Scientist: How does a small helical protein hold on to a surface where greasy side chains lie among charged ones? It has to cover the former without stranding the latter away from water. Our site is on a sensor histidine kinase from Streptococcus suis, and our minibinder has 78 residues.

The target sequence is: MKEEALKQEFANFLHDNILQDINALIQLSRLDNPSVSVKIIEERLEYLNTFVRERMNQYSPQLLKGLSLYDNYRMMLKAFEKRYPKTDISLHFYSAKNIVIYPPYDFLIYRWLRELVNNAYKYSNAQTVTVKLARDGRELSLSVMDNGYYQKLKPFKHGHGLLVLEEQVKSVGGTITFEQADSNGLRVDIKLMMEGEKAIENFINR

The starting binder is: SEELFKATKKLFELLKNGGSPEDILETVEEVIKELEKGPPIERLAAEVNREVAEESDDARYVGRYVLESVINVAKKAR

A model of the two together, with the target as the first chain:
Amino acid sequence: MKEEALKQEFANFLHDNILQDINALIQLSRLDNPSVSVKIIEERLEYLNTFVRERMNQYSPQLLKGLSLYDNYRMMLKAFEKRYPKTDISLHFYSAKNIVIYPPYDFLIYRWLRELVNNAYKYSNAQTVTVKLARDGRELSLSVMDNGYYQKLKPFKHGHGLLVLEEQVKSVGGTITFEQADSNGLRVDIKLMMEGEKAIENFINR
Amino acid sequence: SEELFKATKKLFELLKNGGSPEDILETVEEVIKELEKGPPIERLAAEVNREVAEESDDARYVGRYVLESVINVAKKAR
């Protein structure tokens, strides 16, 4: 049932957004001034390619191996603007562009970011959401902070997704804190120590 | 566990010696099944590794990812 609904949503999305652009590009290719239409077509194709890549990240939770880890996170986070078009939130993502996070932590961070930022878009009524991801040695620090206000103060603490997230953070020996002062927005901080990378030979040769 | 260690070593040898995609993916399944029998951190790694295996067409990439996952979590289980 969820798969059928997702397929229908994707088909409608393609119809409304991609096929209309393709038809416009076809009409542009038939203009009498080919040098102008070629440039316009190239710009539209680049835009469409970016748009399709962003939608693929929305429907596929995997990390794309052709992109840096930073770009994987950035593109996943940027997709929320299109998923919630009536929500006027400015999302700011701060991380070293060359950040390295070891499996399986790289994918866990991806999941946690998606859940936390999705909740901010759904519930915060914020103007801004700030995401900070940092690594210092083997220590990872993740912060998601908004300047909104929540009429239901506890949805993050008692929702099924946040309970699963807390359990996952504890499973890797990390800590998670939630902070909300009166009418201020929510701040979530996650810290964990990745195990140090070990040479595969050392593990195998034990 | 001993079975996790054996499956992980088998996966490493397949990757090192140019094993077939079928052999790599079969051994990945063995490793994931052993992770599922372990402590919470190993079970979480297994969950992640199944998702990576289901979403990727590249058997060697999946095999390397799973191998690194085991190496990075095995000590916390102890």

Colleague: Every structure and binding effect here is computed, and none is measured. Each step is compared with the incumbent, the best design so far.

Scientist: What happens with phenylalanine in place of Asn72, on the binder's fourth helix?

Colleague: It is predicted to bind more weakly. Asn72 hydrogen-bonds to the backbone of target Pro103. The ring rests against target Tyr102 instead, and the binder shifts. That packing apparently cannot repay the lost bond, so Asn72 stays.

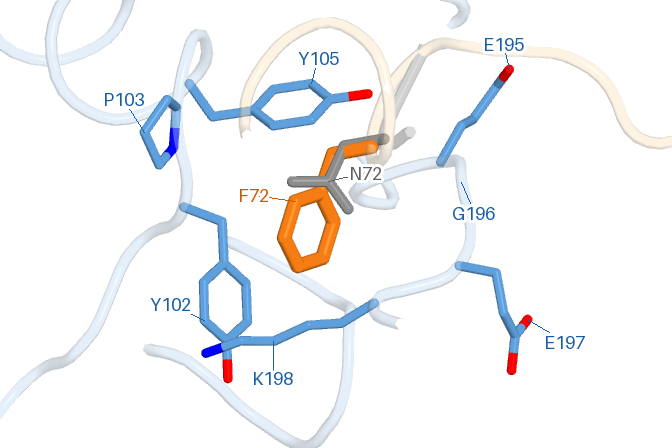
Phenylalanine in place of Asn72 near target Tyr102 and Pro103, with the old side chain gray, the new one orange and target residues blue. The close-ups each come from a single predicted structure, whose polar contacts are dashed; the text counts only contacts that most of the models share.

Scientist: And glutamate in place of neighboring Ile71?

Colleague: Predicted affinity is essentially unchanged. Ile71 lies against target Lys198 and Phe203. Glutamate keeps Lys198, leaves Phe203 and hydrogen-bonds to the backbone of target Ala199. The polar gain may offset the nonpolar loss, and the incumbent stands.

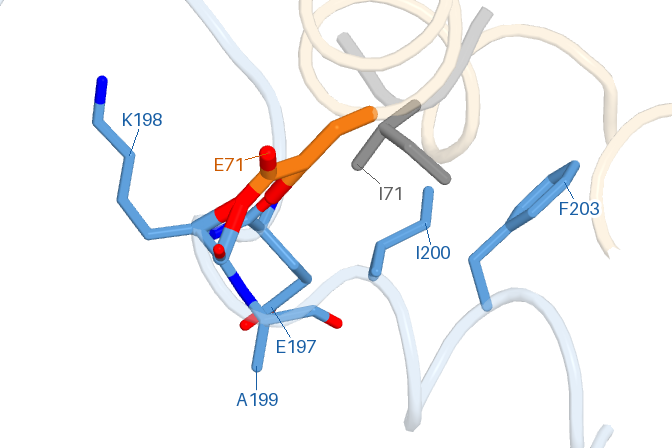
Glutamate in place of Ile71, with target Lys198, Ala199 and Phe203.

Scientist: What about glutamate in place of Ala45, on the third helix?

Colleague: The calculation strongly disfavors it. Ala45 only grazes target Pro104, and the variant has no reliable placement on the target. I infer that a longer, charged side chain fits poorly so near that nonpolar surface. The alanine remains.

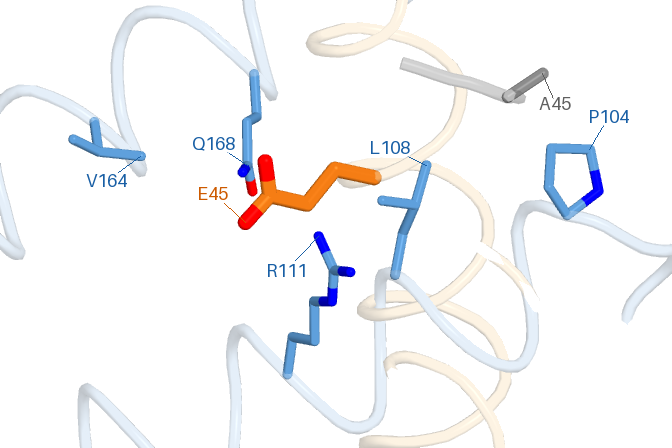
Glutamate in place of Ala45, laid onto the earlier pose, near target Pro104 and Leu108.

Scientist: How does methionine fare in place of Lys76, in the binder's tail?

Colleague: The calculation has no real preference. Lysine leans on target Glu195, while methionine finds no lasting partner and the binder shifts. The lysine contact seems dispensable, but the edit is not adopted.

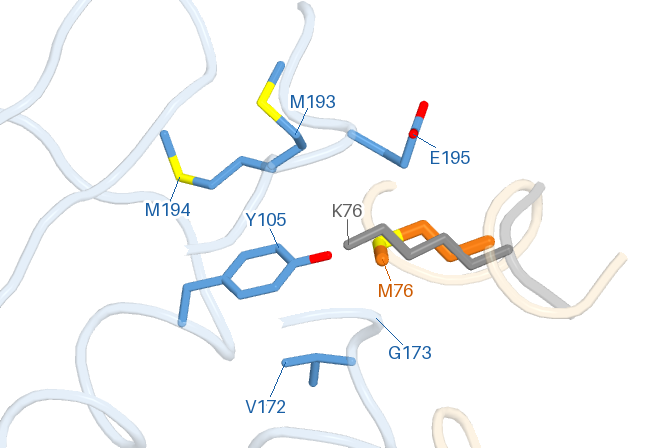
Methionine in place of Lys76, near target Val172 and Glu195.

Scientist: Suppose we have valine in place of Asn72?

Colleague: That is expected to reduce affinity. In a shifted pose, valine touches target Pro104, Tyr105 and Glu195, but cannot make asparagine's bond to the Pro103 backbone. Large and small nonpolar replacements both lose, which suggests that the hydrogen bond matters. Asn72 is retained.

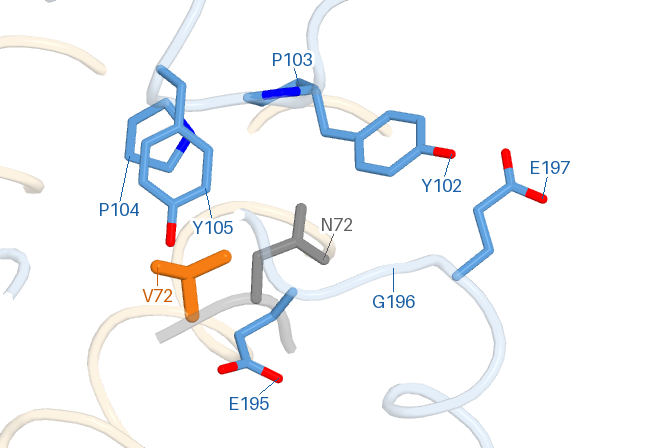
Valine in place of Asn72, with target Pro103, Pro104, Tyr105 and Glu195.

Scientist: What does phenylalanine do in place of Lys76?

Colleague: It is predicted to bind more tightly, and becomes the incumbent. The position trades target Glu195 for target Phe203, where two rings can shield each other from water. The pose also moves and binder Ser69 meets target Pro103, so the ring contact may not be the whole cause.

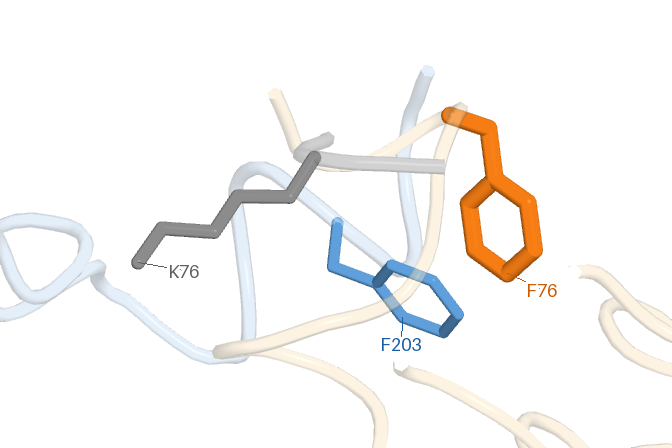
Phenylalanine in place of Lys76 beside target Phe203, with the old binder laid onto the new pose.

Scientist: Then asparagine in place of that Phe76?

Colleague: Expected affinity hardly moves. Asparagine gives up target Phe203 without finding a stable partner, while binder Val70 now reaches that ring. This may compensate, and evidently an aromatic residue is not essential here. The incumbent keeps Phe76.

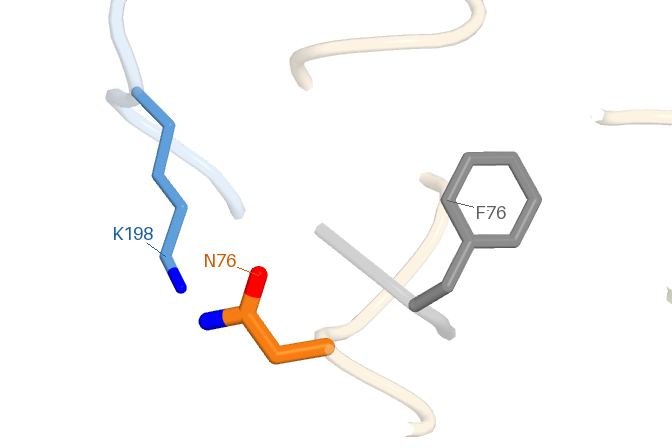
Asparagine in place of Phe76 near target Lys198, with the old binder laid onto the new pose.

Scientist: And methionine in place of Glu68, on the fourth helix?

Colleague: This edit is favored by the calculation and is carried forward. Glutamate sits against target Pro103, and methionine touches both that proline and target Phe10. A flexible, uncharged chain plausibly suits those nonpolar rings better. The binder also shifts, its Lys16 gaining a salt bridge to target Glu9 and its Ile71 leaving target Ile200.

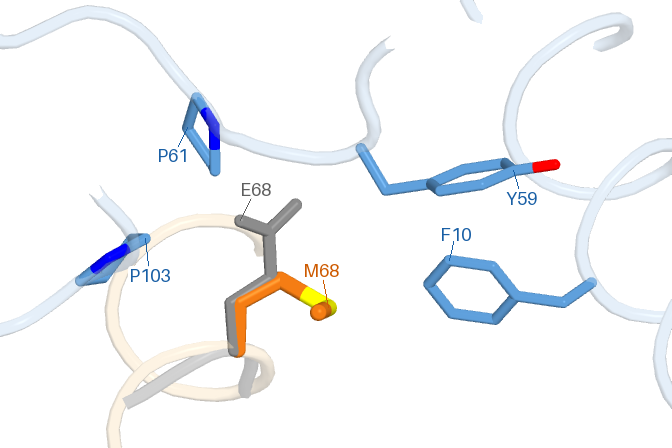
Methionine in place of Glu68 near target Phe10 and Pro103, with the old binder laid onto the new pose.

Scientist: What about tyrosine in place of Phe5, on the first helix, together with arginine in place of Tyr65, on the fourth?

Colleague: Weaker binding is predicted, so neither is kept. Tyr5 preserves the contacts with target Phe203 and Arg206 and adds a hydrogen bond to the Arg206 backbone. Arg65 stays on target Pro103 and turns a hydrogen bond with target Asp106 into a salt bridge. However, the Lys16 bridge goes, binder Val48 leaves target Pro104, and binder Val52 leaves target Phe107. Those losses may outweigh the polar gains, though neither edit can be blamed alone.

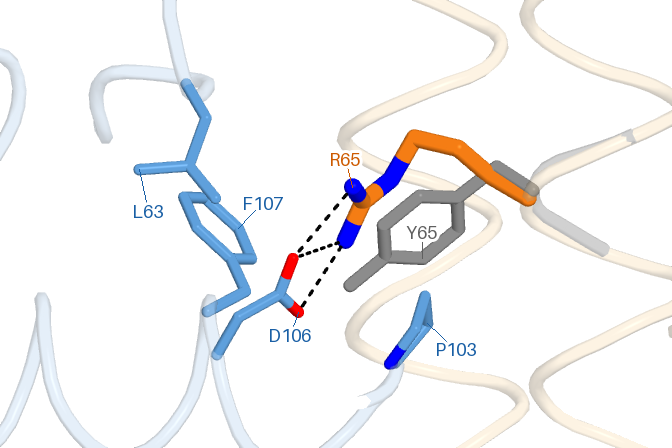
Arginine in place of Tyr65 near target Pro103 and Asp106, with the old binder laid onto the new pose.

Scientist: How about methionine in place of Glu51, on the third helix?

Colleague: A large drop in affinity is expected. Glu51 rests on target Phe107 and forms a salt bridge with target Arg111, whereas the variant yields no trustworthy pose. Methionine could cover a ring but cannot balance a charge, so the salt bridge is probably an anchor. Glu51 stays.

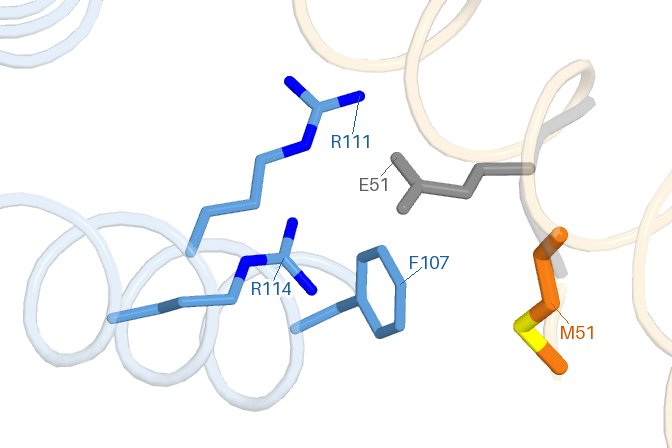
Methionine in place of Glu51, laid onto the earlier pose, with target Phe107 and Arg111.

Scientist: And methionine in place of Phe76?

Colleague: The calculation disfavors it, and Phe76 remains. The ring lies against target Phe203 and Arg206, while methionine moves to target Val172 and Gly173. The binder shifts, losing the salt bridges from its Glu2 to Arg206 and its Lys16 to target Glu9. Since asparagine was tolerated in an earlier design, the rearrangement may matter more than the missing ring.

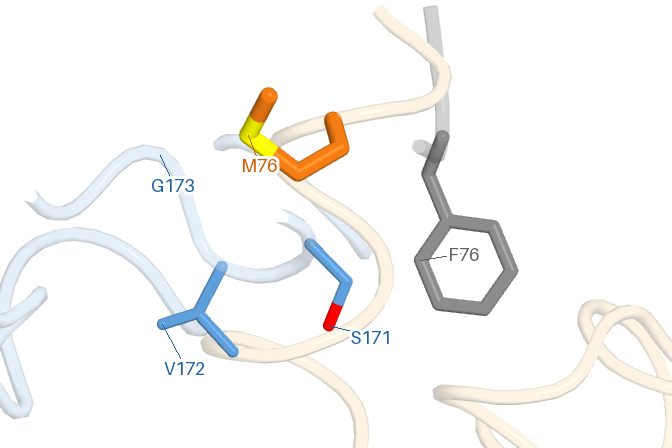
Methionine in place of Phe76 near target Val172 and Gly173, with the old binder laid onto the new pose.

Scientist: What comes of valine in place of Thr8, on the first helix?

Colleague: It is predicted to bind much more weakly and is dropped. Threonine sits against target Phe203, which valine scarcely reaches, and the binder's Lys16 bridge disappears. The two side chains are similar in size, so these contacts do not fully explain so large an effect.

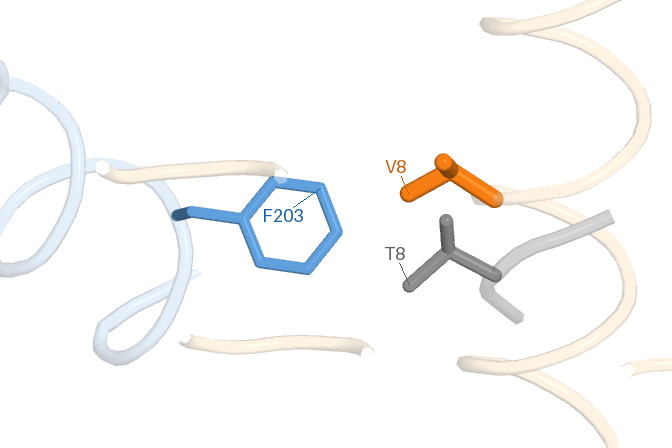
Valine in place of Thr8, beside target Phe203.

Scientist: And leucine in place of Thr8?

Colleague: That is strongly disfavored by the calculation too, so the incumbent holds. Leucine does keep contact with target Phe203, and binder Ile71 regains target Ile200, but the Lys16 bridge is again lost. Touching the ring is not enough, and a bulky hydrocarbon here may disturb how the helix sits.

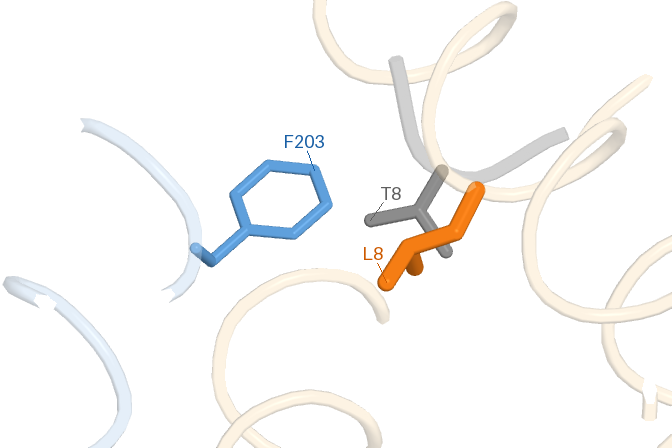
Leucine in place of Thr8, beside target Phe203.

Scientist: What about glutamine in place of Glu2, on the first helix, with histidine in place of Arg60, on the fourth?

Colleague: Together they are expected to reduce affinity sharply, and both are discarded. Glu2 forms a salt bridge with target Arg206, which neutral glutamine merely brushes. Arg60 has only a faint contact with target Asn17, and histidine has no consistent one. Binder Ile71 also leaves target Phe203, and the Lys16 bridge goes. The lost Glu2 charge is a plausible cause, but this step does not isolate it.

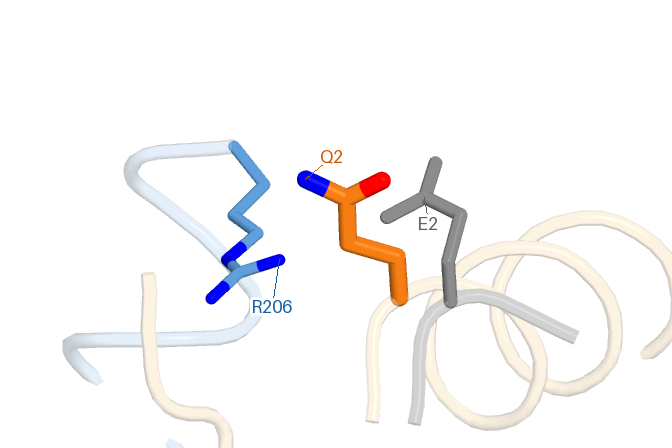
Glutamine in place of Glu2, beside target Arg206.

Scientist: How does leucine fare in place of Arg64, on the fourth helix?

Colleague: The prediction is weaker binding, so Arg64 stays. Arginine lies against target Phe13 and hydrogen-bonds to target Asn17. Leucine contacts target Phe10 and Leu14 instead, in a shifted pose that breaks the salt bridges from binder Asp58 to target Lys65 and binder Lys16 to target Glu9. The new packing seems not to cover those polar losses.

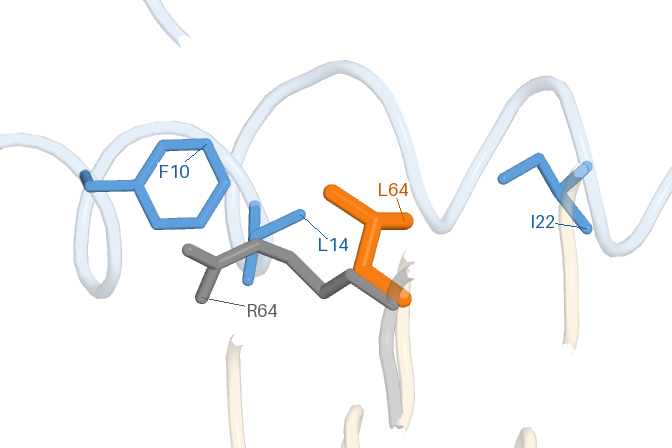
Leucine in place of Arg64 near target Phe10 and Leu14, with the old binder laid onto the new pose.

Scientist: And isoleucine in place of Lys9, on the first helix?

Colleague: Predicted binding is far weaker, and the edit is left out. Lys9 just skims target Phe203, and isoleucine makes no persistent contact. The damage appears nearby, where binder Glu2 loses its bridge to target Arg206 and binder Phe5 leaves both Phe203 and Arg206. Perhaps a side chain branched so near the backbone unsettles this end of the helix.

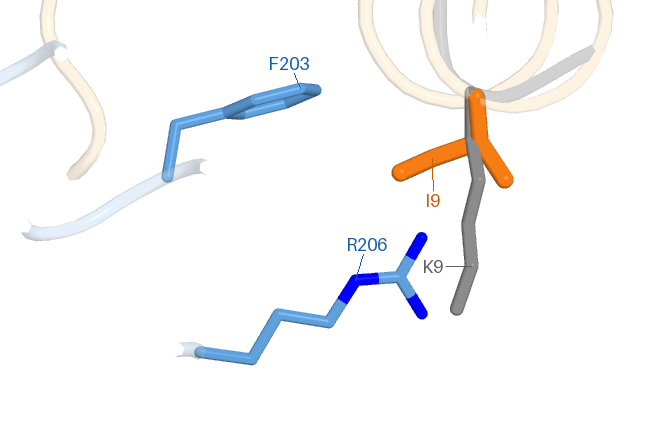
Isoleucine in place of Lys9 near target Phe203 and Arg206, with the old binder laid onto the new pose.

Scientist: What happens with alanine in place of Thr8, together with serine in place of Ala77, in the tail?

Colleague: The pair is expected to enhance affinity and becomes the incumbent. Alanine still contacts target Phe203, serine grazes target Arg206 much as Ala77 does, and binder Ile71 regains target Ile200. A small residue that favors helices may seat well against the ring, but the credit cannot be divided between the edits.

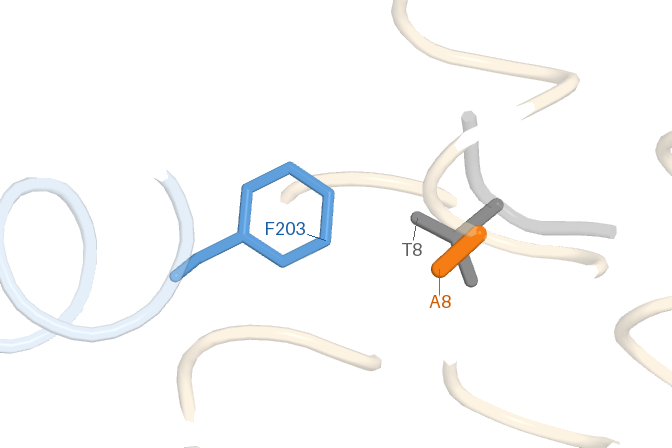
Alanine in place of Thr8, beside target Phe203.

Scientist: Which design comes out best overall?

Colleague: That one, carrying Ala8, Met68, Phe76 and Ser77. It is predicted to bind far more tightly than the start, with a confidently modelled interface.

Its sequence is: SEELFKAAKKLFELLKNGGSPEDILETVEEVIKELEKGPPIERLAAEVNREVAEESDDARYVGRYVLMSVINVAKFSR

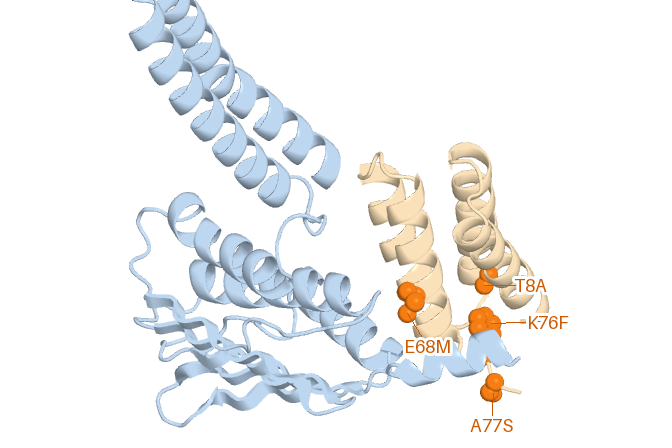
The final complex, with the target pale blue, the binder pale orange and the side chains that differ from the start as orange spheres.

Scientist: So what does this target want from a binder?

Colleague: The predictions favor nonpolar cover held in position by specific polar contacts. Target Phe203 is surrounded by binder Phe5, Ala8, Phe12, Leu67, Ile71 and Phe76, though positions 71 and 76 each tolerated a polar replacement. Binder Met68 ends up against target Pro103 and Ile200, while binder Leu44, Val48 and Val52 cover the patch around target Phe107 and Leu108.

On the polar side, they favor an acid at binder position 51 for target Arg111, and asparagine at 72 for the target's Pro103 backbone. Binder Glu2 with target Arg206 and binder Tyr65 with target Asp106 also look worth keeping, although each was changed only alongside another edit. They favor alanine at binder position 45 and alanine or threonine at 8. Avoid glutamate at 45, valine or leucine at 8, isoleucine at 9, and trading the polar groups at 51, 64 or 72 for extra grease.